# Nanobody substitutions against a DUF3253 domain-containing protein

The target is a DUF3253 domain-containing protein from Roseovarius sp.

Target sequence: MARYLWAMSVTRERIAEEVVRLCEARGPGKTVCPSEVARALEAGEAAWRALMPEVREVAVALAREGRIAVYRKGRVVSDPEAGGPIRLGLPRG

Starting nanobody (VHH) binder, numbered sequentially along the chain: QVQLQESGGGSVQAGGSLTLSCAASGYTSSIGNMGWFRQAPGKENEGVAAINVHSGSTTYADSVKGRFTISRDNAKDTVYLRMNSLKPEDTAIYYCASLVLDVSTIKEYDYWGQGTQVTVSS

Computed backbone of the complex, before any changes:
Amino acid sequence: MARYLWAMSVTRERIAEEVVRLCEARGPGKTVCPSEVARALEAGEAAWRALMPEVREVAVALAREGRIAVYRKGRVVSDPEAGGPIRLGLPRG
Amino acid sequence: QVQLQESGGGSVQAGGSLTLSCAASGYTSSIGNMGWFRQAPGKENEGVAAINVHSGSTTYADSVKGRFTISRDNAKDTVYLRMNSLKPEDTAIYYCASLVLDVSTIKEYDYWGQGTQVTVSS
């Protein structure tokens, strides 16, 4: 019971699971917008927009571990914090 | 790698108010959620309130809705639990907890404070 509040909250674990799930569901060679992850976790626009910075941070951490890759303009990026729109996908290779 | 220190506990008469504080230190940028849990004598640990430190989204146990408010001061890495309209059944040890994600396993781990006693007299 102690973890009930965590289960009712959006956590970084849930964000990470959803990032991987959506990338896998989209398949090799295709990408997912970070907002697709946020909208899957929160229904209201204010709520999912508020989640976007955390989605980006979790996605970057997953990419550093090789679990996904971050793309900008169709190319894998090594420093996704350089700004601009990013997309998420399966690693190439 | 995250340390949590509670403060603000004490004794109060029924109907009174207290504010608990939880100061986080260490790798605080890795914290996604923080929350308060409590354990009364002879009872199971129960969740009280949680906050997402990025979005500010909050969750409350039904037993405390409308009486307790969780908030965070990001500048101080501190989470607060403001407790109003306190009842004797709120008597418990209150624990601060945080969730930190291990991305290699995609699992979150809890870090816990030592607890602070709240006693509400009738």

All structures and substitution effects described here are computed predictions, not measurements.

## A50→T

Binder A50, in CDR2, rests against target W6. Due to A50→T, the predicted interaction is reinforced, and this candidate becomes the template, the design on which further substitutions are made.

T50 keeps the W6 contact, reaches target L5 and hydrogen bonds to target S9. Its methyl and hydroxyl groups probably suit this mixed patch, although binder T59 gives up its contacts with L5 and S9, and binder D110 loses a salt bridge to target R3.

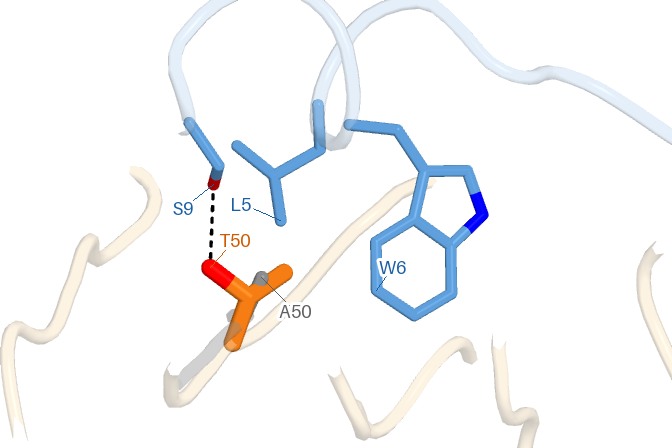
A50→T, with the old side chain in gray, the new one in orange, and target L5, W6 and S9 in blue. Throughout, dashed lines are the polar contacts of just the one model drawn; only those that persist from model to model count as bonds in the text.

## N33→Q

Binder N33, in CDR1, touches target W6 and T11 and hydrogen bonds to the backbone of V10. N33→Q within the binding region is predicted to strongly disfavor binding, so the template stands.

Q33 retains W6 but bonds to target S9 instead, while binder T50 loses its own bond to S9. The extra methylene probably carries the amide past its backbone partner.

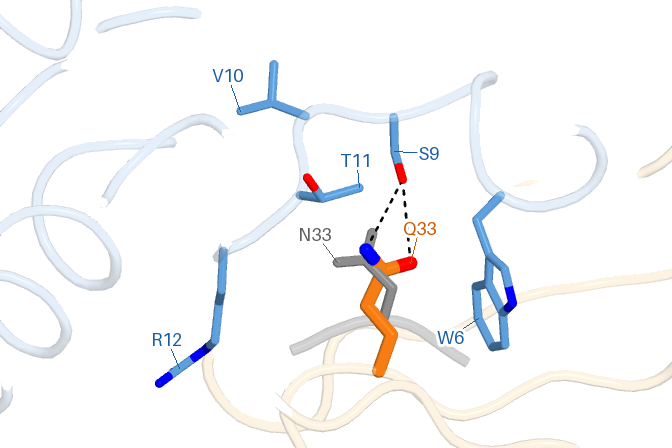
N33→Q with target W6, S9, V10 and T11.

## I106→L

Binder I106, in CDR3, lies against target A16, L62 and R67. The I106→L variant's affinity is estimated to be far lower than that of the template, and isoleucine stays.

L106 still meets L62 and R67 but misses A16. Because the two residues are isomers, the result suggests that this site depends on shape as well as hydrophobicity.

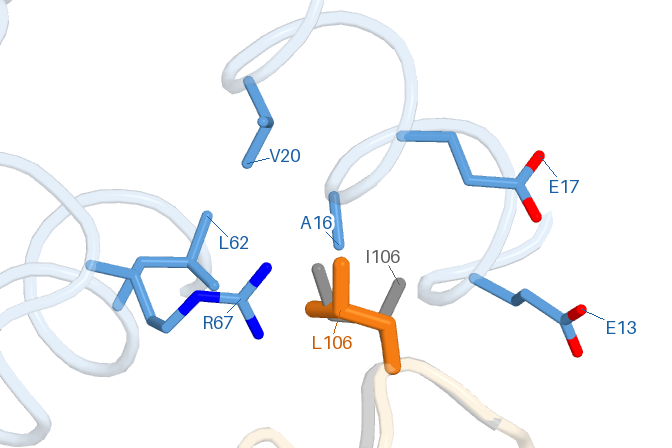
I106→L with target A16, L62 and R67.

## L101→V

Binder L101, in CDR3, leans on target R12 and E13. The predicted outcome of L101→V for engagement of the target is a loss, and the candidate is set aside.

V101 reaches only R12. In CDR2, binder N52 and H54 lose hydrogen bonds to target E54 and R12, respectively, while binder S55 and S57 gain bonds to target E42. The shorter side chain may let the binder settle differently.

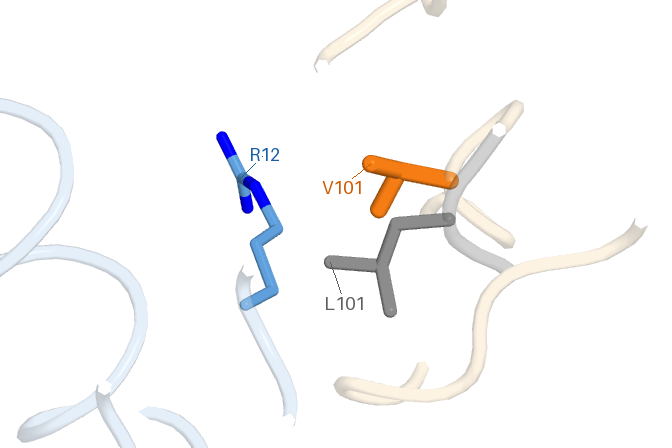
L101→V with target R12, the old binder laid onto the new pose.

## L101→G

This candidate places glycine at binder position 101, where leucine contacts target R12 and E13. In comparison to the template, the binder carrying L101→G shows a large loss of predicted affinity and is not kept.

It cannot be placed reliably on the target, so its contacts are unknown. Glycine removes the packing surface and may also loosen the loop.

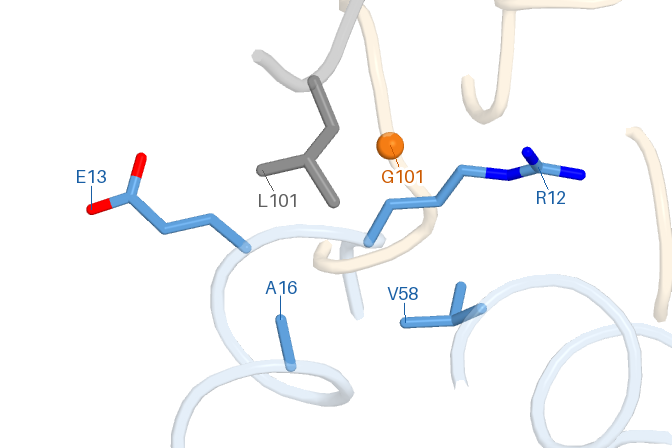
L101→G laid onto the template's pose, with target R12, E13, A16 and V58.

## E108→Y

Binder E108, in CDR3, hydrogen bonds to target T11 and the backbone of R12, and bonds through its own backbone to target E13. It lies against R12 and E13, despite sharing the latter's charge. Were the binder to take on E108→Y, the expected result would be a severe loss of binding, so glutamate remains.

No dependable binding arrangement emerges. The glutamate's hydrogen bonding probably outweighs any repulsion from E13, and a bulky ring may not fit here.

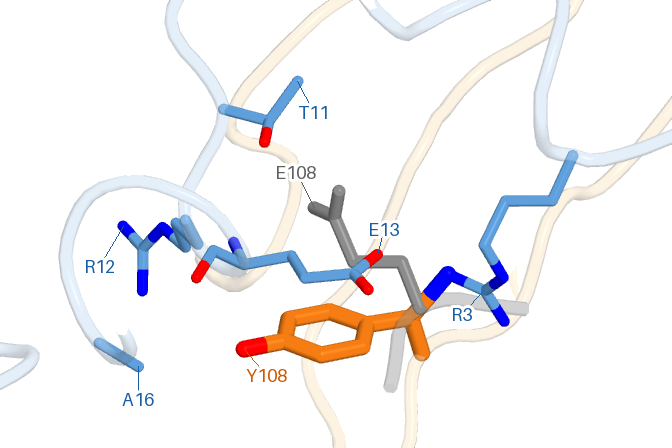
E108→Y with target T11, R12 and E13.

## M34→L

Binder M34, in CDR1, only grazes target W6. Due to M34→L, the modelled interaction is greatly undermined, and the template is unchanged.

L34 makes the same marginal contact, so the interface does not explain the loss. This position usually points into the nanobody core, where methionine may support the shape of CDR1.

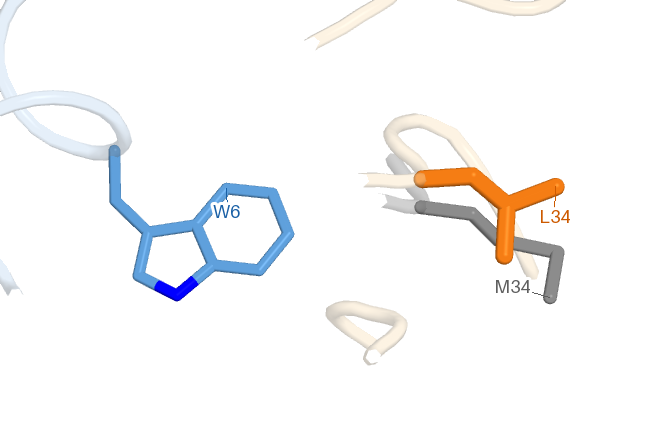
M34→L with target W6.

## L101→I

Here isoleucine replaces binder L101, the neighbor of target R12 and E13. L101→I is predicted to disfavor binding heavily and is not adopted.

Like valine, I101 keeps R12 but loses E13, and binder H54 again lets go of R12. Both replacements branch next to the backbone, which suggests that leucine's more distant branch fits better. The contacts do not show why isoleucine fares worse than valine.

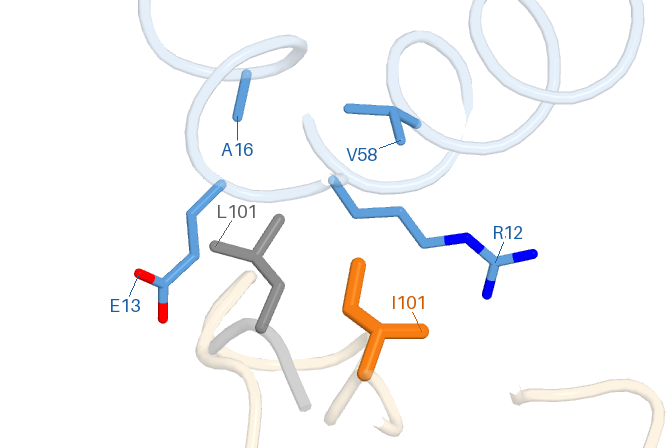
L101→I with target R12, E13, A16 and V58.

## L99→V

Binder L99, in CDR3, spans target W6 and T11. The L99→V variant's affinity is estimated to be lower than that of the template, which keeps leucine.

V99 touches only W6. Binder N33 also loses T11, and binder T50 loses its bond to target S9. Leucine's reach probably helps seat this patch, and new contacts with target E57 and V58 elsewhere apparently do not compensate.

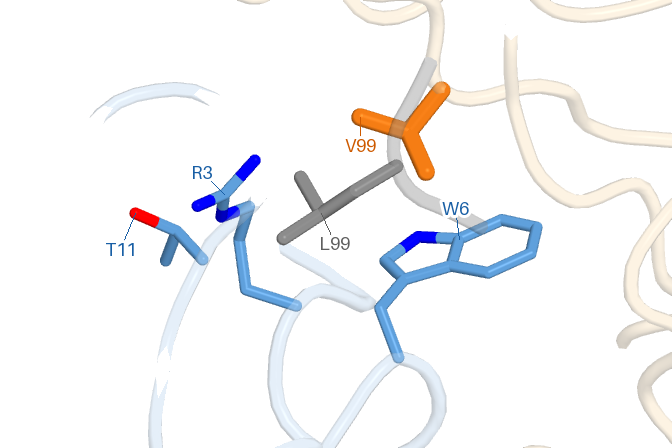
L99→V with target R3, W6 and T11.

## N33→D

Aspartate replaces binder N33, which contacts target W6, T11 and the backbone of V10. The computed outcome of N33→D for engagement of the target is a large loss, and asparagine is retained.

The variant's position on the target is uncertain. Aspartate matches asparagine in size, but it is charged and its side chain cannot donate a hydrogen bond. Together with N33→Q, this suggests a need for a short, neutral amide.

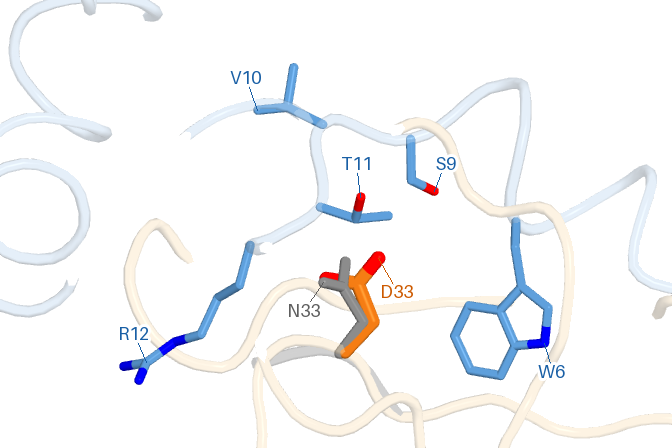
N33→D laid onto the template's pose, with target W6, V10 and T11.

## I106→R

Arginine replaces binder I106 at its contact with target A16, L62 and R67. In comparison to the template, the binder carrying I106→R shows a steep drop in predicted affinity and is discarded.

R106 forms a salt bridge with target E65, but it gives up isoleucine's packing and approaches the positive charge of R67. Binder N52 and H54 also lose hydrogen bonds. The ion pair seems a poor exchange for a close nonpolar fit.

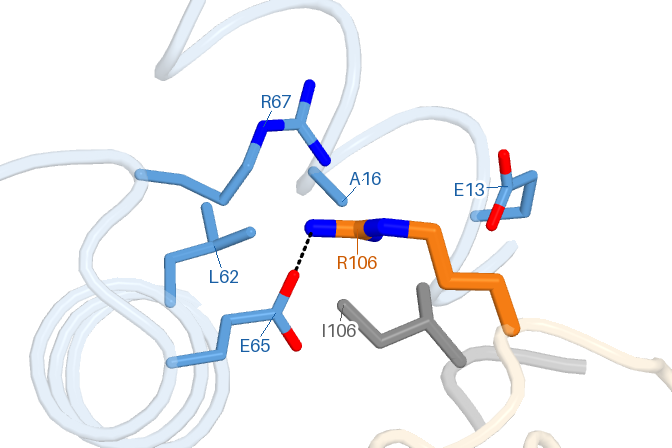
I106→R with target A16, L62, E65 and R67, the old binder laid onto the new pose.

## A97→M

Binder A97, at the base of CDR3, has only glancing contact with target W6. Were the binder to take on A97→M, the predicted result would be much weaker binding, so alanine stays.

M97 does press against W6, but binder L99 loses its packing with target T11, as does binder H54 with target R12. The added bulk may displace neighbors that already fit.

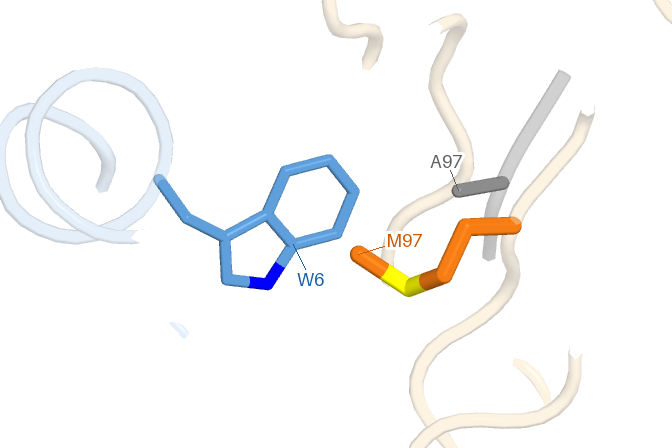
A97→M with target W6.

## S98→D

Binder S98, in CDR3, lies at the edge of contact with target W6. Due to S98→D, the predicted interaction is undermined, and the template stands.

D98 remains peripheral, but the binder shifts on the target. Binder I31 gains contacts with target R12 and V58, while binder T50 and H54 lose their hydrogen bonds to target S9 and R12. The new charge probably acts indirectly, through the loop's conformation.

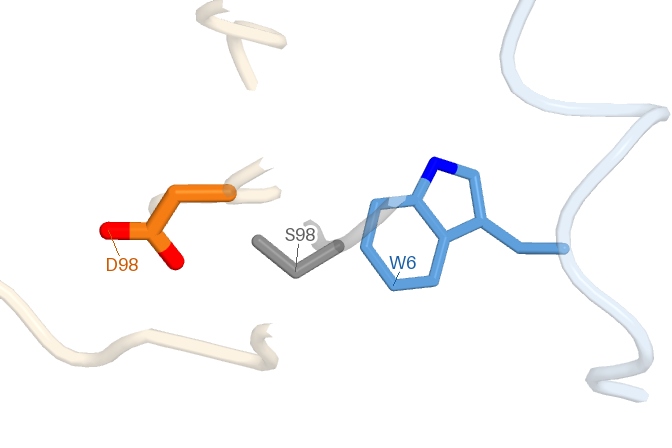
S98→D with target W6.

## Y109→K

Binder Y109, in CDR3, makes no consistent contact with the target. Y109→K is predicted to strongly favor binding, and this candidate, which also carries T50, becomes the template.

K109 has no persistent partner on the target either. Elsewhere, binder F37 gains target A2 and binder V103 gains target L62, while binder E108 loses its bond to target T11. An indirect effect on how CDR3 sits is plausible, but these small changes do not explain the size of the gain.

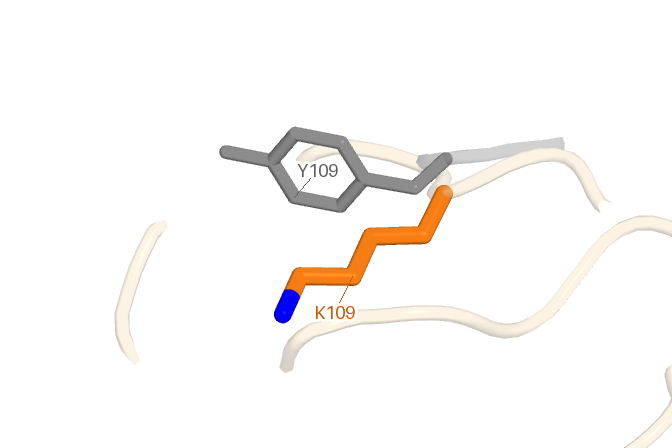
Y109→K, with no target residue near enough to be drawn.

## S55→D

Binder S55, in CDR2, sits against target A50. The S55→D variant's affinity is estimated to be far below that of the new template, so serine is kept.

D55 scarcely reaches that alanine. Binder N33 loses target V10 and T11, and binder T50 loses its bond to target S9. A carboxylate may be unwelcome in a region that includes target E42 and E54, though no direct repulsion is seen.

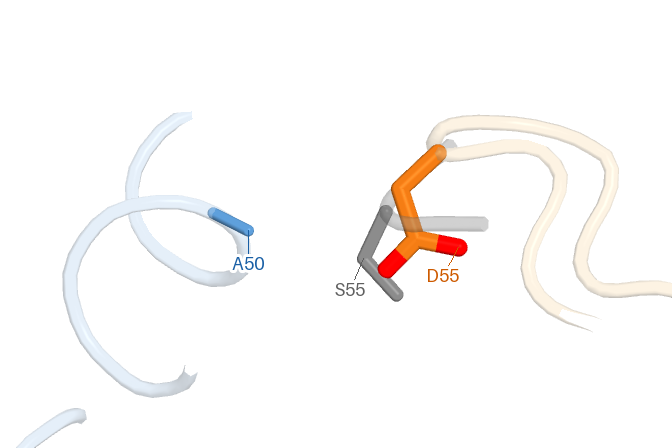
S55→D with target A50.

## L101→D

This candidate puts aspartate in place of binder L101, beside target R12 and E13. The predicted outcome of L101→D for engagement of the target is a major loss, leaving the template as it is.

The complex is too uncertain for contacts to be assigned. Aspartate could in principle pair with R12, but it also faces E13 and lacks the nonpolar reach that this position appears to need.

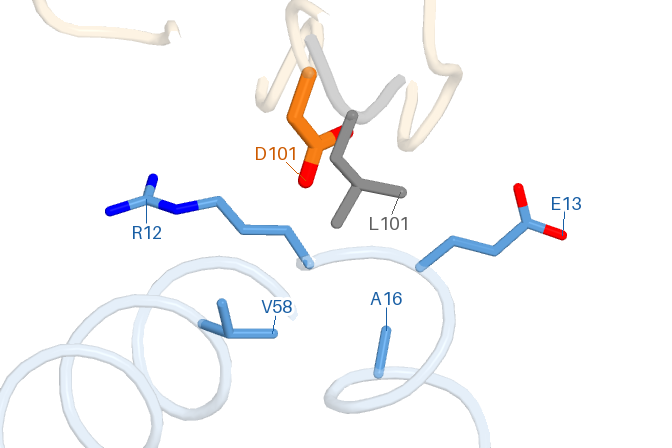
L101→D laid onto the template's pose, with target R12, E13, A16 and V58.

## S104→R

In the template, binder S104 of CDR3 brushes target E65 and R67. By comparison, the binder carrying S104→R shows essentially no change in predicted affinity, and the substitution is not carried forward.

R104 lies against E65 without forming a salt bridge. This peripheral site seems to have room for a long side chain but offers little in return.

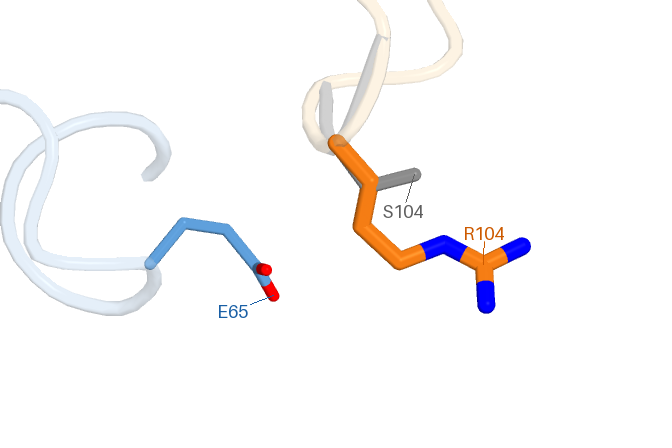
S104→R with target E65.

## S104→N

Asparagine replaces binder S104, which lightly contacts target E65 and R67. Were the binder to take on S104→N, the expected result would be a loss of binding, so serine remains.

N104 only skims E65, and binder E108 regains its bond to target T11. These contacts do not account for the loss, and size alone is an unlikely cause because arginine is tolerated.

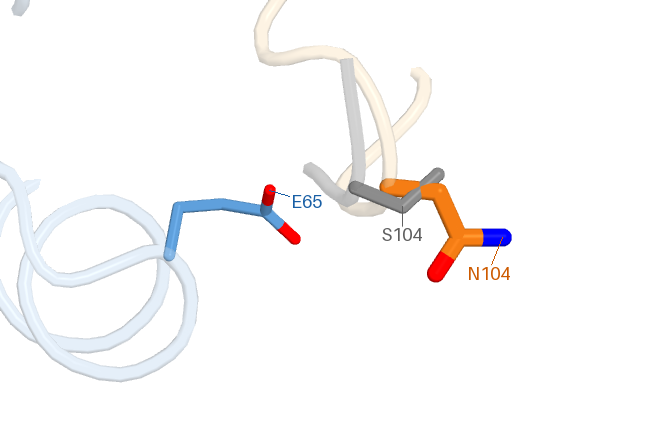
S104→N with target E65, the old binder laid onto the new pose.

## The resulting design

The best design carries A50→T and Y109→K. It is predicted to bind far better than the starting nanobody, and its interface is modelled with confidence.

Final sequence: QVQLQESGGGSVQAGGSLTLSCAASGYTSSIGNMGWFRQAPGKENEGVATINVHSGSTTYADSVKGRFTISRDNAKDTVYLRMNSLKPEDTAIYYCASLVLDVSTIKEKDYWGQGTQVTVSS

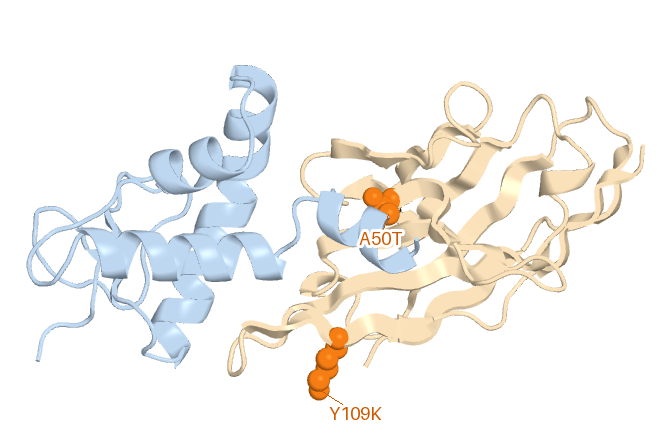
The final complex, with the target in pale blue, the binder in pale orange, and the side chains from A50→T and Y109→K as orange spheres.

## What this target wants from a binder

Around target W6 and the S9 to T11 loop, the predictions favor closely sized side chains: a small hydrogen-bonding threonine at binder position 50, a short neutral amide at 33 and leucine at 99. Along target R12 and E13, they favor leucine at binder position 101 and a glutamate at 108 that bonds to the target backbone. The patch formed by target A16, L62 and R67 prefers isoleucine at binder position 106. Binder F37, N52, H54, T59 and V103 complete the modelled interface, but their alternatives are untested.

The predictions disfavor shortening or rebranching the hydrophobic CDR3 residues that were tested, adding bulk at binder position 97, and placing aspartate at 33, 55, 98 or 101. A new salt bridge or packing contact brings no predicted benefit when it costs the existing nonpolar fit. Positions with little direct contact also matter: the predictions favor methionine over leucine at binder position 34, serine or arginine over asparagine at 104, and lysine over tyrosine at 109.